Q: What is the target?

A: A transcriptional regulator from Bacteroidota, or possibly one domain of it.

Q: Here is the target sequence: MKAVFIIFNQAITNKVEKALELAQIKGFSKWNEMVGAGSNEGEPHLGTHVWPSLNSGIFTVLEDEKVKTLLNLIEQINNIAEAQGIHAFVWNIETMV

And the starting antibody Fv: VH: QVQLQESGPGLVKPSQTLSLTCTVSAYSIADVFVWNWIRQHPGKGLEWIGYIGLLGWTVYNPSLKSRVTISRDTSKNQFSLKLSSVTAADTAVYYCARVEPKTRTLSWGQGTTLTVSS VL: DIQMTQSPSSLSASVGDRVTITCRASQNIGSSLAWYQQKPGKVPKPLIYSASKLQSGVPSRFSGSGSGTDFTLTISSLQPEDVATYFCHQQSLDTSTFGAGTKLELK

The two are predicted to dock like this:
Amino acid sequence: MKAVFIIFNQAITNKVEKALELAQIKGFSKWNEMVGAGSNEGEPHLGTHVWPSLNSGIFTVLEDEKVKTLLNLIEQINNIAEAQGIHAFVWNIETMV
Amino acid sequence: QVQLQESGPGLVKPSQTLSLTCTVSAYSIADVFVWNWIRQHPGKGLEWIGYIGLLGWTVYNPSLKSRVTISRDTSKNQFSLKLSSVTAADTAVYYCARVEPKTRTLSWGQGTTLTVSS
Amino acid sequence: DIQMTQSPSSLSASVGDRVTITCRASQNIGSSLAWYQQKPGKVPKPLIYSASKLQSGVPSRFSGSGSGTDFTLTISSLQPEDVATYFCHQQSLDTSTFGAGTKLELK
Repeated sequence: MKAVFIIFNQAITNKVEKALELAQIKGFSKWNEMVGAGSNEGEPHLGTHVWPSLNSGIFTVLEDEKVKTLLNLIEQINNIAEAQGIHAFVWNIETMV
Repeated sequence: QVQLQESGPGLVKPSQTLSLTCTVSAYSIADVFVWNWIRQHPGKGLEWIGYIGLLGWTVYNPSLKSRVTISRDTSKNQFSLKLSSVTAADTAVYYCARVEPKTRTLSWGQGTTLTVSS
Repeated sequence: DIQMTQSPSSLSASVGDRVTITCRASQNIGSSLAWYQQKPGKVPKPLIYSASKLQSGVPSRFSGSGSGTDFTLTISSLQPEDVATYFCHQQSLDTSTFGAGTKLELK
């Protein structure tokens, strides 16, 4: 089992949720209205009138097959539109309850 | 290099359904790319019809959405366009195209002319 | 829905002239704009991507500029082989829109 965390521009939430639907992922937690700033030269996402963008985050726990499917769908999103600010992080779960 | 080849009937009567197929070479249609249909009316500009991606993820031009279906057949390495209830206004050169991942520009097929006439 | 307004619709210029073609997007598209060249009977060929980046194999006399809503394609010194129709193109996750085209002819 692996944990997947996806952070993305809130404006593309529908696309990320479509990816979850196509991957047949039903269980996830979502955070809205997240603020953040990248370490690179991208614009910060602070939800202000100067920096109006906000991020959202999705967390889900998946078997390896669904992780690969989800990451491929996210790669497809990046292949269509550059600089959407979508990132996925994957790590092993040591213990679950 | 991706190679794309459109095929279709050339002539379709009004009110019928136009059906076109794009055969893909050098790459698998099951890869993480999106596959487009685009048309060019006689002596006029280009109009995007829609794309299909992984697991049948489709997006259509809103002006055509009610008449358009894009599908894929991974076993034949093909994707297809169906446009229903055609009129003379649907006469065009139809292109299939792949969005290139690095540049996000289009790699175009050769185009196939489709005429809607009685 | 994003509209791309391209101007001029046609243009005549002499060899060696500086040529400019413009596109205006109906909303902010950042730098997500490409320029294509289409010669008669041929398929469109990419020239510029990401508003200003030169496609591999394209002569350096072609350049692109702009961001947001206003974009320009420039040919610094027109050559006879540059006679073609030029299109701008925007692409997002939901839309793909072409300008109406600019037909470039020699005087």

Where is the site?

A: Mainly on two helical stretches of the target, Lys15 to Ala23 and Thr69 to Ile80, plus loop residues Ile12 and Ala81 to Ala83. Antibody residues are marked VH or VL and numbered sequentially along each chain; all others are the target's. All structures and binding effects here are model predictions, not laboratory measurements. Each design is compared with the template, the best so far.

Q: What do VL Ser92→Ile and VL Leu93→Val do in CDR-L3?

A: The design ranks far lower than the start, with no reliable binding pose. VL Ser92 only grazes Ile80, while VL Leu93 rests against Lys15, Ile77, Ile80 and Ala81. Isoleucine may crowd the loop, or valine may reach less far.

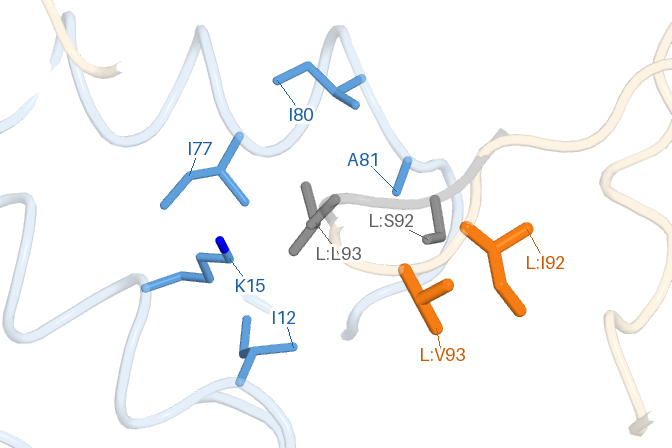
VL Leu93→Val and VL Ser92→Ile near target Lys15, Ile77 and Ile80, with old side chains gray, new ones orange and the target blue. In every panel, a dashed line is a polar contact in that particular model; the text counts only contacts that most of the models share.

Q: And VH Val99→Ile in CDR-H3 with VL Leu93→Tyr?

A: This design is superior by the score and becomes the template. VH Val99 only brushes Asn79, whereas the longer isoleucine meets Ile80. The tyrosine keeps leucine's partners and adds Ile12. Both extend nonpolar contact, so either could explain the gain.

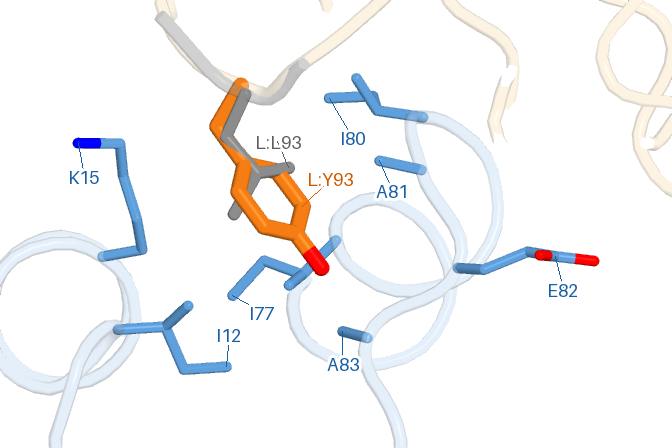
VL Leu93→Tyr among target Ile12, Lys15, Ile77, Ile80 and Ala81.

Q: What about VH Val34→Ile in CDR-H1 with VL Tyr93→Leu?

A: It ranks far lower, and its placement is uncertain. VH Val34 lies against Gln76 and Ile80, where an extra carbon may not fit. Leucine already holds a pose in the starting design, which casts suspicion on the isoleucine.

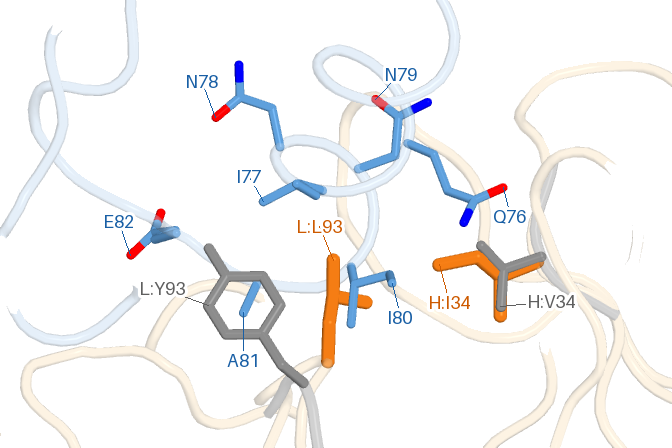
VL Tyr93→Leu and VH Val34→Ile, with target Gln76 through Glu82.

Q: How does VL Ser32→Arg in CDR-L1 fare with VL Tyr93→Lys?

A: By the score it is far inferior, with no dependable pose. VL Ser32 skims Glu82, so arginine might have offered a salt bridge. But lysine replaces a ring with a positive charge near Lys15 and several isoleucines, probably a poor match.

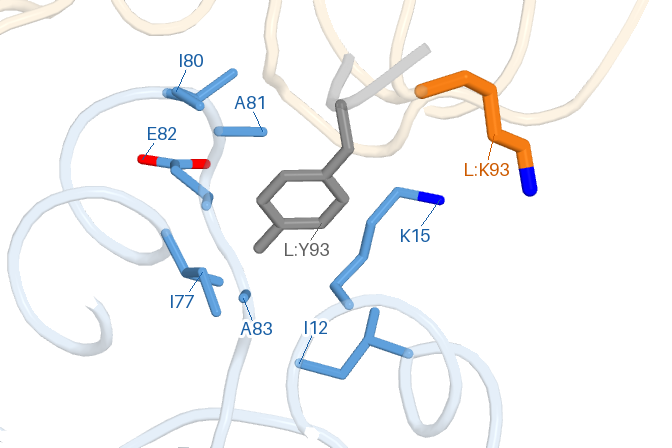
VL Tyr93→Lys near target Ile12, Lys15, Ile77 and Ile80.

Q: What follows from VH Val34→Tyr with VL Tyr93→Gly?

A: The design ranks far lower, and the model cannot place it reliably. Glycine removes the ring covering the patch around Ile77, while tyrosine may be too bulky for valine's spot beside Gln76 and Ile80.

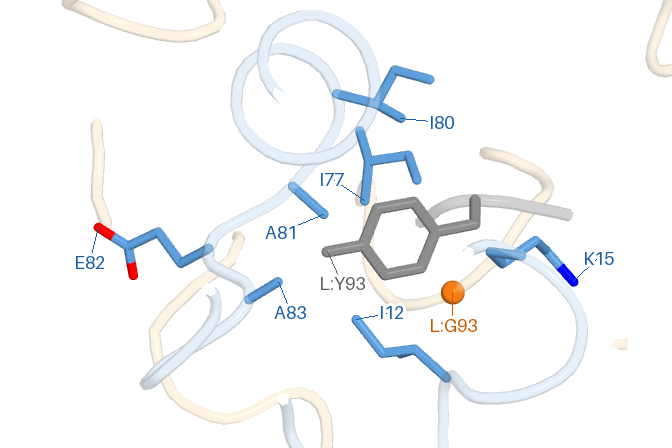
VL Tyr93→Gly beside target Ile12, Lys15, Ile77 and Ala81.

Q: And VH Val34→Leu with VH Leu55→Tyr in CDR-H2?

A: This pair is far inferior by the score, leaving the pose unresolved. In the template, VH Leu55 makes a nonpolar contact with Leu22. Both mutations enlarge side chains already touching the target, so crowding is plausible.

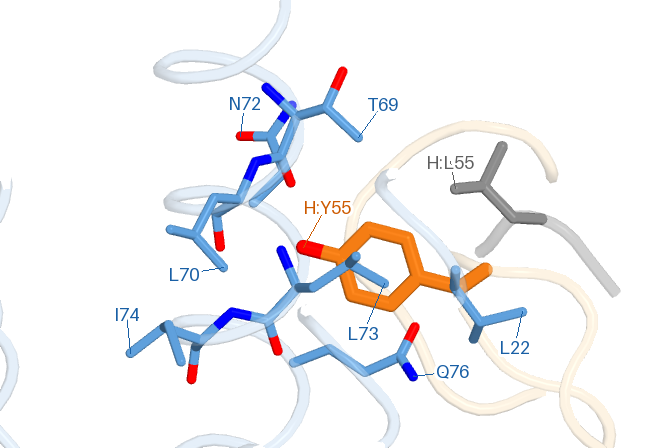
VH Leu55→Tyr near target Leu22, Asn72 and Leu73.

Q: What happens with VH Pro101→Gln and VH Arg104→Val in CDR-H3?

A: It ranks far lower, without a trustworthy pose. VH Pro101 touches Asn79, and VH Arg104 runs along Asn79 to Glu82, hydrogen bonding to the backbone of Asn78 and Ala81. Valine's side chain cannot make such bonds, and losing proline may loosen the loop.

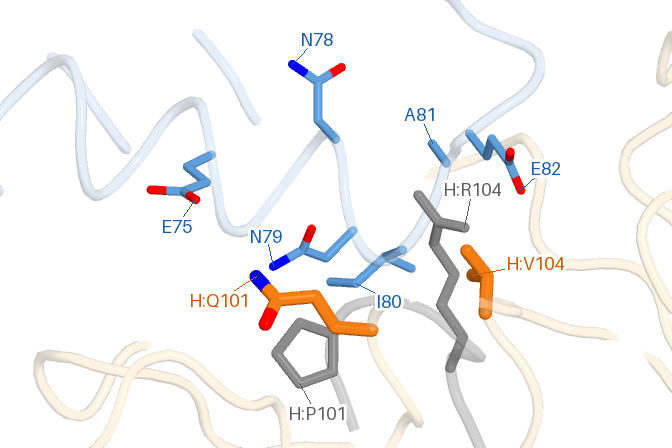
VH Arg104→Val and VH Pro101→Gln near target Asn78, Asn79 and Glu82.

Q: What of VH Val34→Ala with VL Ser50→Pro in CDR-L2?

A: The result is far inferior by the score, with no settled pose. Alanine offers Gln76 and Ile80 less surface than valine, and proline lacks the hydroxyl of VL Ser50, which hydrogen bonds to Glu82. Either loss could matter.

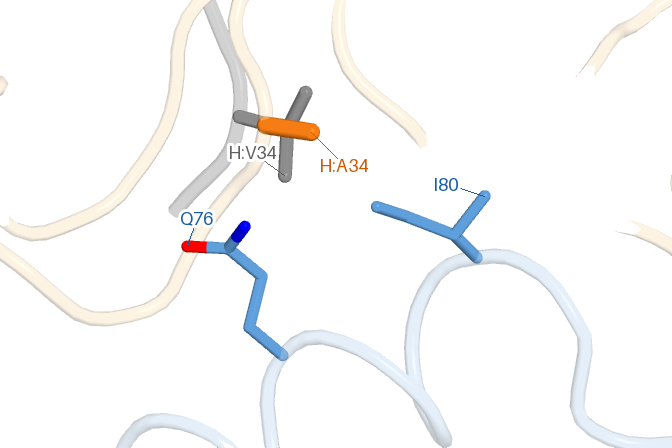
VH Val34→Ala beside target Gln76 and Ile80.

Q: And VH Val34→Asn with VH Trp57→Ser in CDR-H2?

A: The design ranks far lower and cannot be positioned with confidence. VH Trp57 spans both helices, touching Lys15, Lys18, Ala19, Leu22, Leu73 and Ile77. Serine could cover little of that largely nonpolar surface, and asparagine puts a polar group beside Ile80.

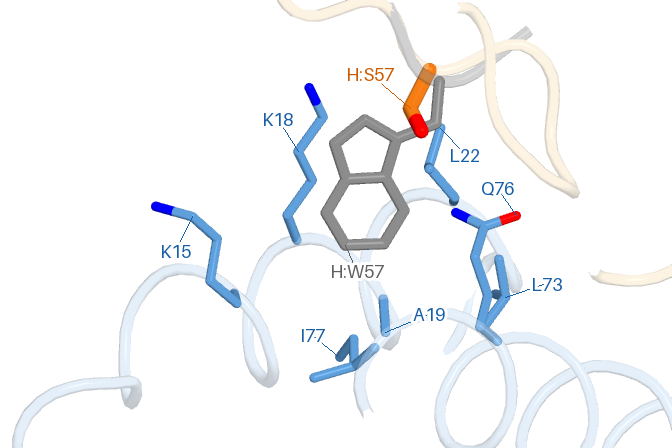
VH Trp57→Ser facing target Lys15, Ala19, Leu22, Leu73 and Ile77.

Q: How about VH Pro101→Asn with VL Tyr93→Val?

A: It is about level by the score, so the template stays. Asparagine keeps the Asn79 contact and adds a hydrogen bond to it. Valine still meets Lys15, Ile77 and Ile80 but loses Ile12 and Ala81, and VH Arg104 loses its bond to Ala81. Gains and losses may cancel. Since valine is tolerated here, VL Ser92→Ile looks the likelier problem in the first design.

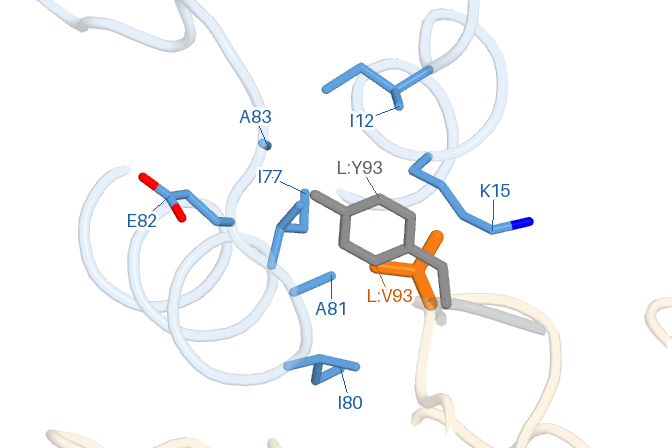
VL Tyr93→Val among target Ile12, Lys15, Ile77, Ile80 and Ala81.

Q: What do VH Asp31→Asn and VH Phe33→Gly do in CDR-H1?

A: This design ranks higher and becomes the template. VH position 31 has no lasting target contact before or after, and VH position 33 only grazes Gln76 either way. VH Leu54 stops nestling against Gln76, though their hydrogen bond remains, and VH Arg104 loses its Ile80 contact and Ala81 bond. The contacts do not explain the gain; altered loop shape or charge might.

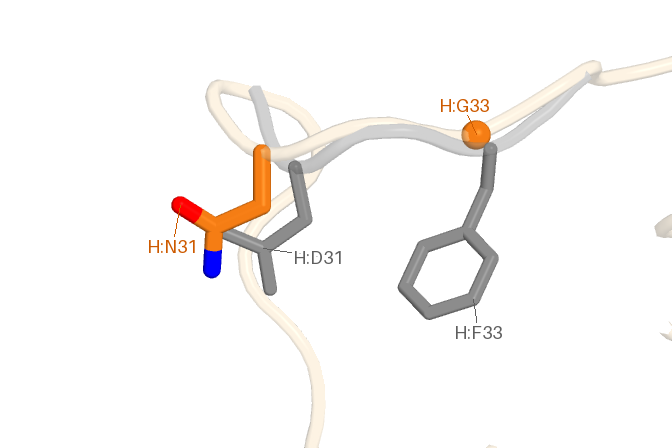
VH Phe33→Gly and VH Asp31→Asn, with no target residue close enough to draw.

Q: And VH Val32→Thr with VH Gly33→Arg in that loop?

A: By the score it is far inferior, and its pose is uncertain. VH Val32 sits against Asn72, Glu75 and Gln76. Threonine keeps the shape but adds polarity, while arginine brings bulk and charge. Phenylalanine fits there in earlier templates, so bulk alone seems an incomplete explanation.

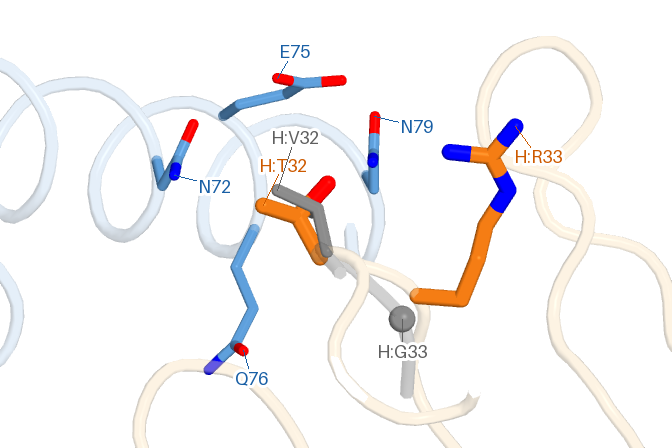
VH Val32→Thr and VH Gly33→Arg near target Asn72, Glu75 and Gln76.

Q: What about VH Val34→Ser with VH Arg104→His?

A: It ranks far lower, with no reliable placement. Serine gives Ile80 less nonpolar surface. Histidine is shorter than arginine and mostly neutral, so it may miss the Asn78 backbone and suit the acidic Glu82 less well.

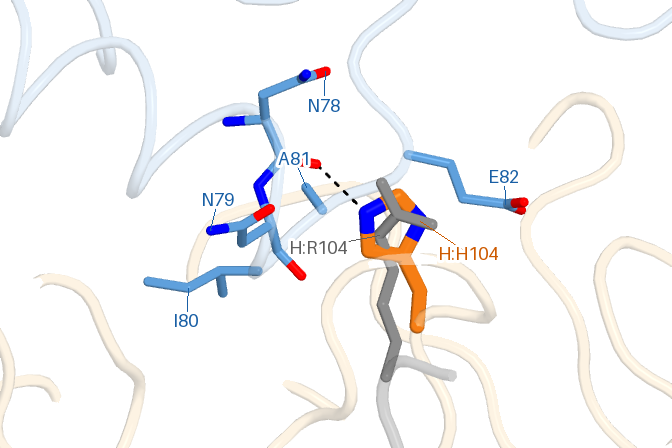
VH Arg104→His near target Asn78, Asn79, Ala81 and Glu82.

Q: And VH Leu54→Ile in CDR-H2 with VH Arg104→Ile?

A: This design is far inferior by the score, and no dependable pose emerges. VH Leu54 touches Asn72 and Leu73, and its backbone hydrogen bonds to Gln76; branching nearer the backbone could disturb that fit. The other mutation removes arginine's charge and hydrogen-bond donors.

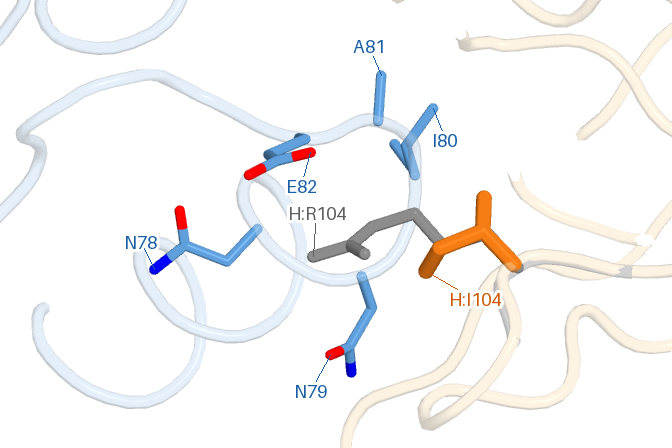
VH Arg104→Ile beside target Asn78, Asn79 and Glu82.

Q: How do VH Val32→Pro and VH Ile99→Gly fare?

A: Together they rank far lower. Proline keeps Asn72 but loses Glu75 and Gln76, and glycine gives up Ile80. VH Pro101 also leaves Asn79, and VL Tyr93 leaves Lys15 and Ile77, suggesting that the wider interface shifts.

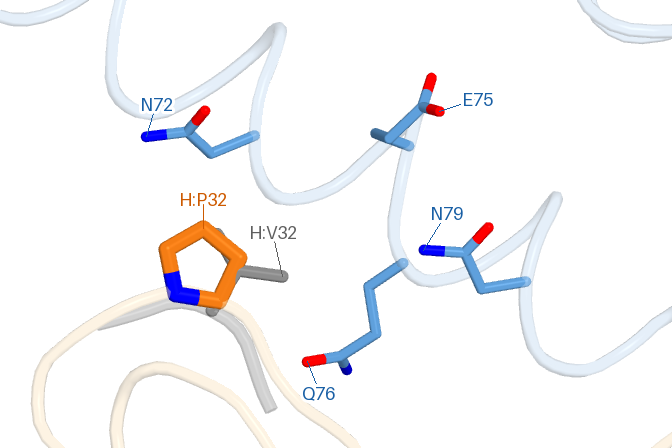
VH Val32→Pro near target Asn72, Glu75 and Gln76.

Q: What do VL Tyr93→Phe and VL Asp94→Ser do in CDR-L3?

A: The design is far inferior by the score, with its pose in doubt. Phenylalanine keeps the ring but lacks the hydroxyl of VL Tyr93, which in this template hydrogen bonds to the Ala81 backbone. Serine cannot replace the salt bridge from VL Asp94 to Lys15. Leucine and valine manage without that hydroxyl in earlier designs, so the salt bridge may matter more.

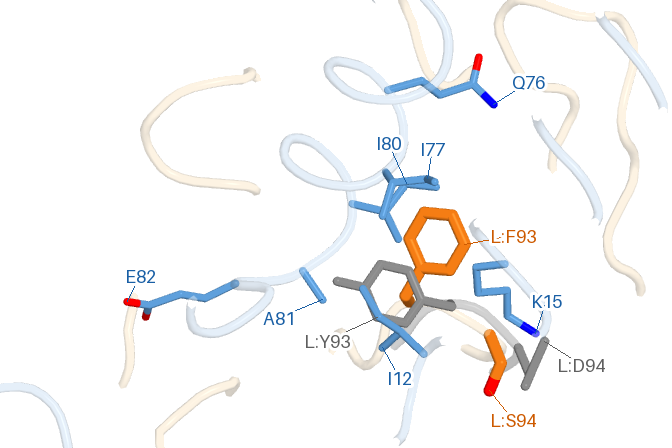
VL Tyr93→Phe and VL Asp94→Ser near target Lys15, Ile77 and Ala81.

Q: Which design is best overall?

A: The one carrying VH Asp31→Asn, VH Phe33→Gly, VH Val99→Ile and VL Leu93→Tyr. It ranks far higher than the start, with a confidently predicted interface.

Its sequence is: VH: QVQLQESGPGLVKPSQTLSLTCTVSAYSIANVGVWNWIRQHPGKGLEWIGYIGLLGWTVYNPSLKSRVTISRDTSKNQFSLKLSSVTAADTAVYYCARIEPKTRTLSWGQGTTLTVSS VL: DIQMTQSPSSLSASVGDRVTITCRASQNIGSSLAWYQQKPGKVPKPLIYSASKLQSGVPSRFSGSGSGTDFTLTISSLQPEDVATYFCHQQSYDTSTFGAGTKLELK

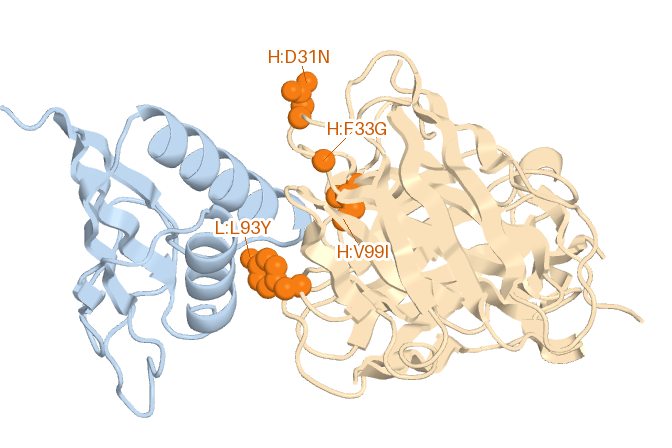
The final complex, with the target pale blue, the binder pale orange and side chains that differ from the start as orange spheres.

Q: What does this target want from a binder?

A: The predictions favor nonpolar cover across both helices: a large aromatic at VH Trp57, leucines at VH positions 54 and 55 near Leu73 and Leu22, and VH Val32 against Asn72, Glu75 and Gln76. Ile80 is a hub, met by VH Val34, VH Tyr51, VH Ile99 and VL Tyr93, with VL Gln91 bonding to its backbone. VL position 93 suits tyrosine, though smaller nonpolar residues can serve.

Around that core, they favor a long, positive hydrogen-bond donor at VH Arg104 for the Asn78 backbone, an acid at VL Asp94 for Lys15, and proline or perhaps asparagine at VH position 101 for Asn79.

They argue against replacing VH Val34, whether with larger, smaller or polar residues, shortening VH Arg104, stripping the side chains of VH Trp57 or VH Ile99, removing the charge of VL Asp94, or putting lysine or glycine at VL position 93. Every mutation comes paired with another, so each single-position preference remains an inference.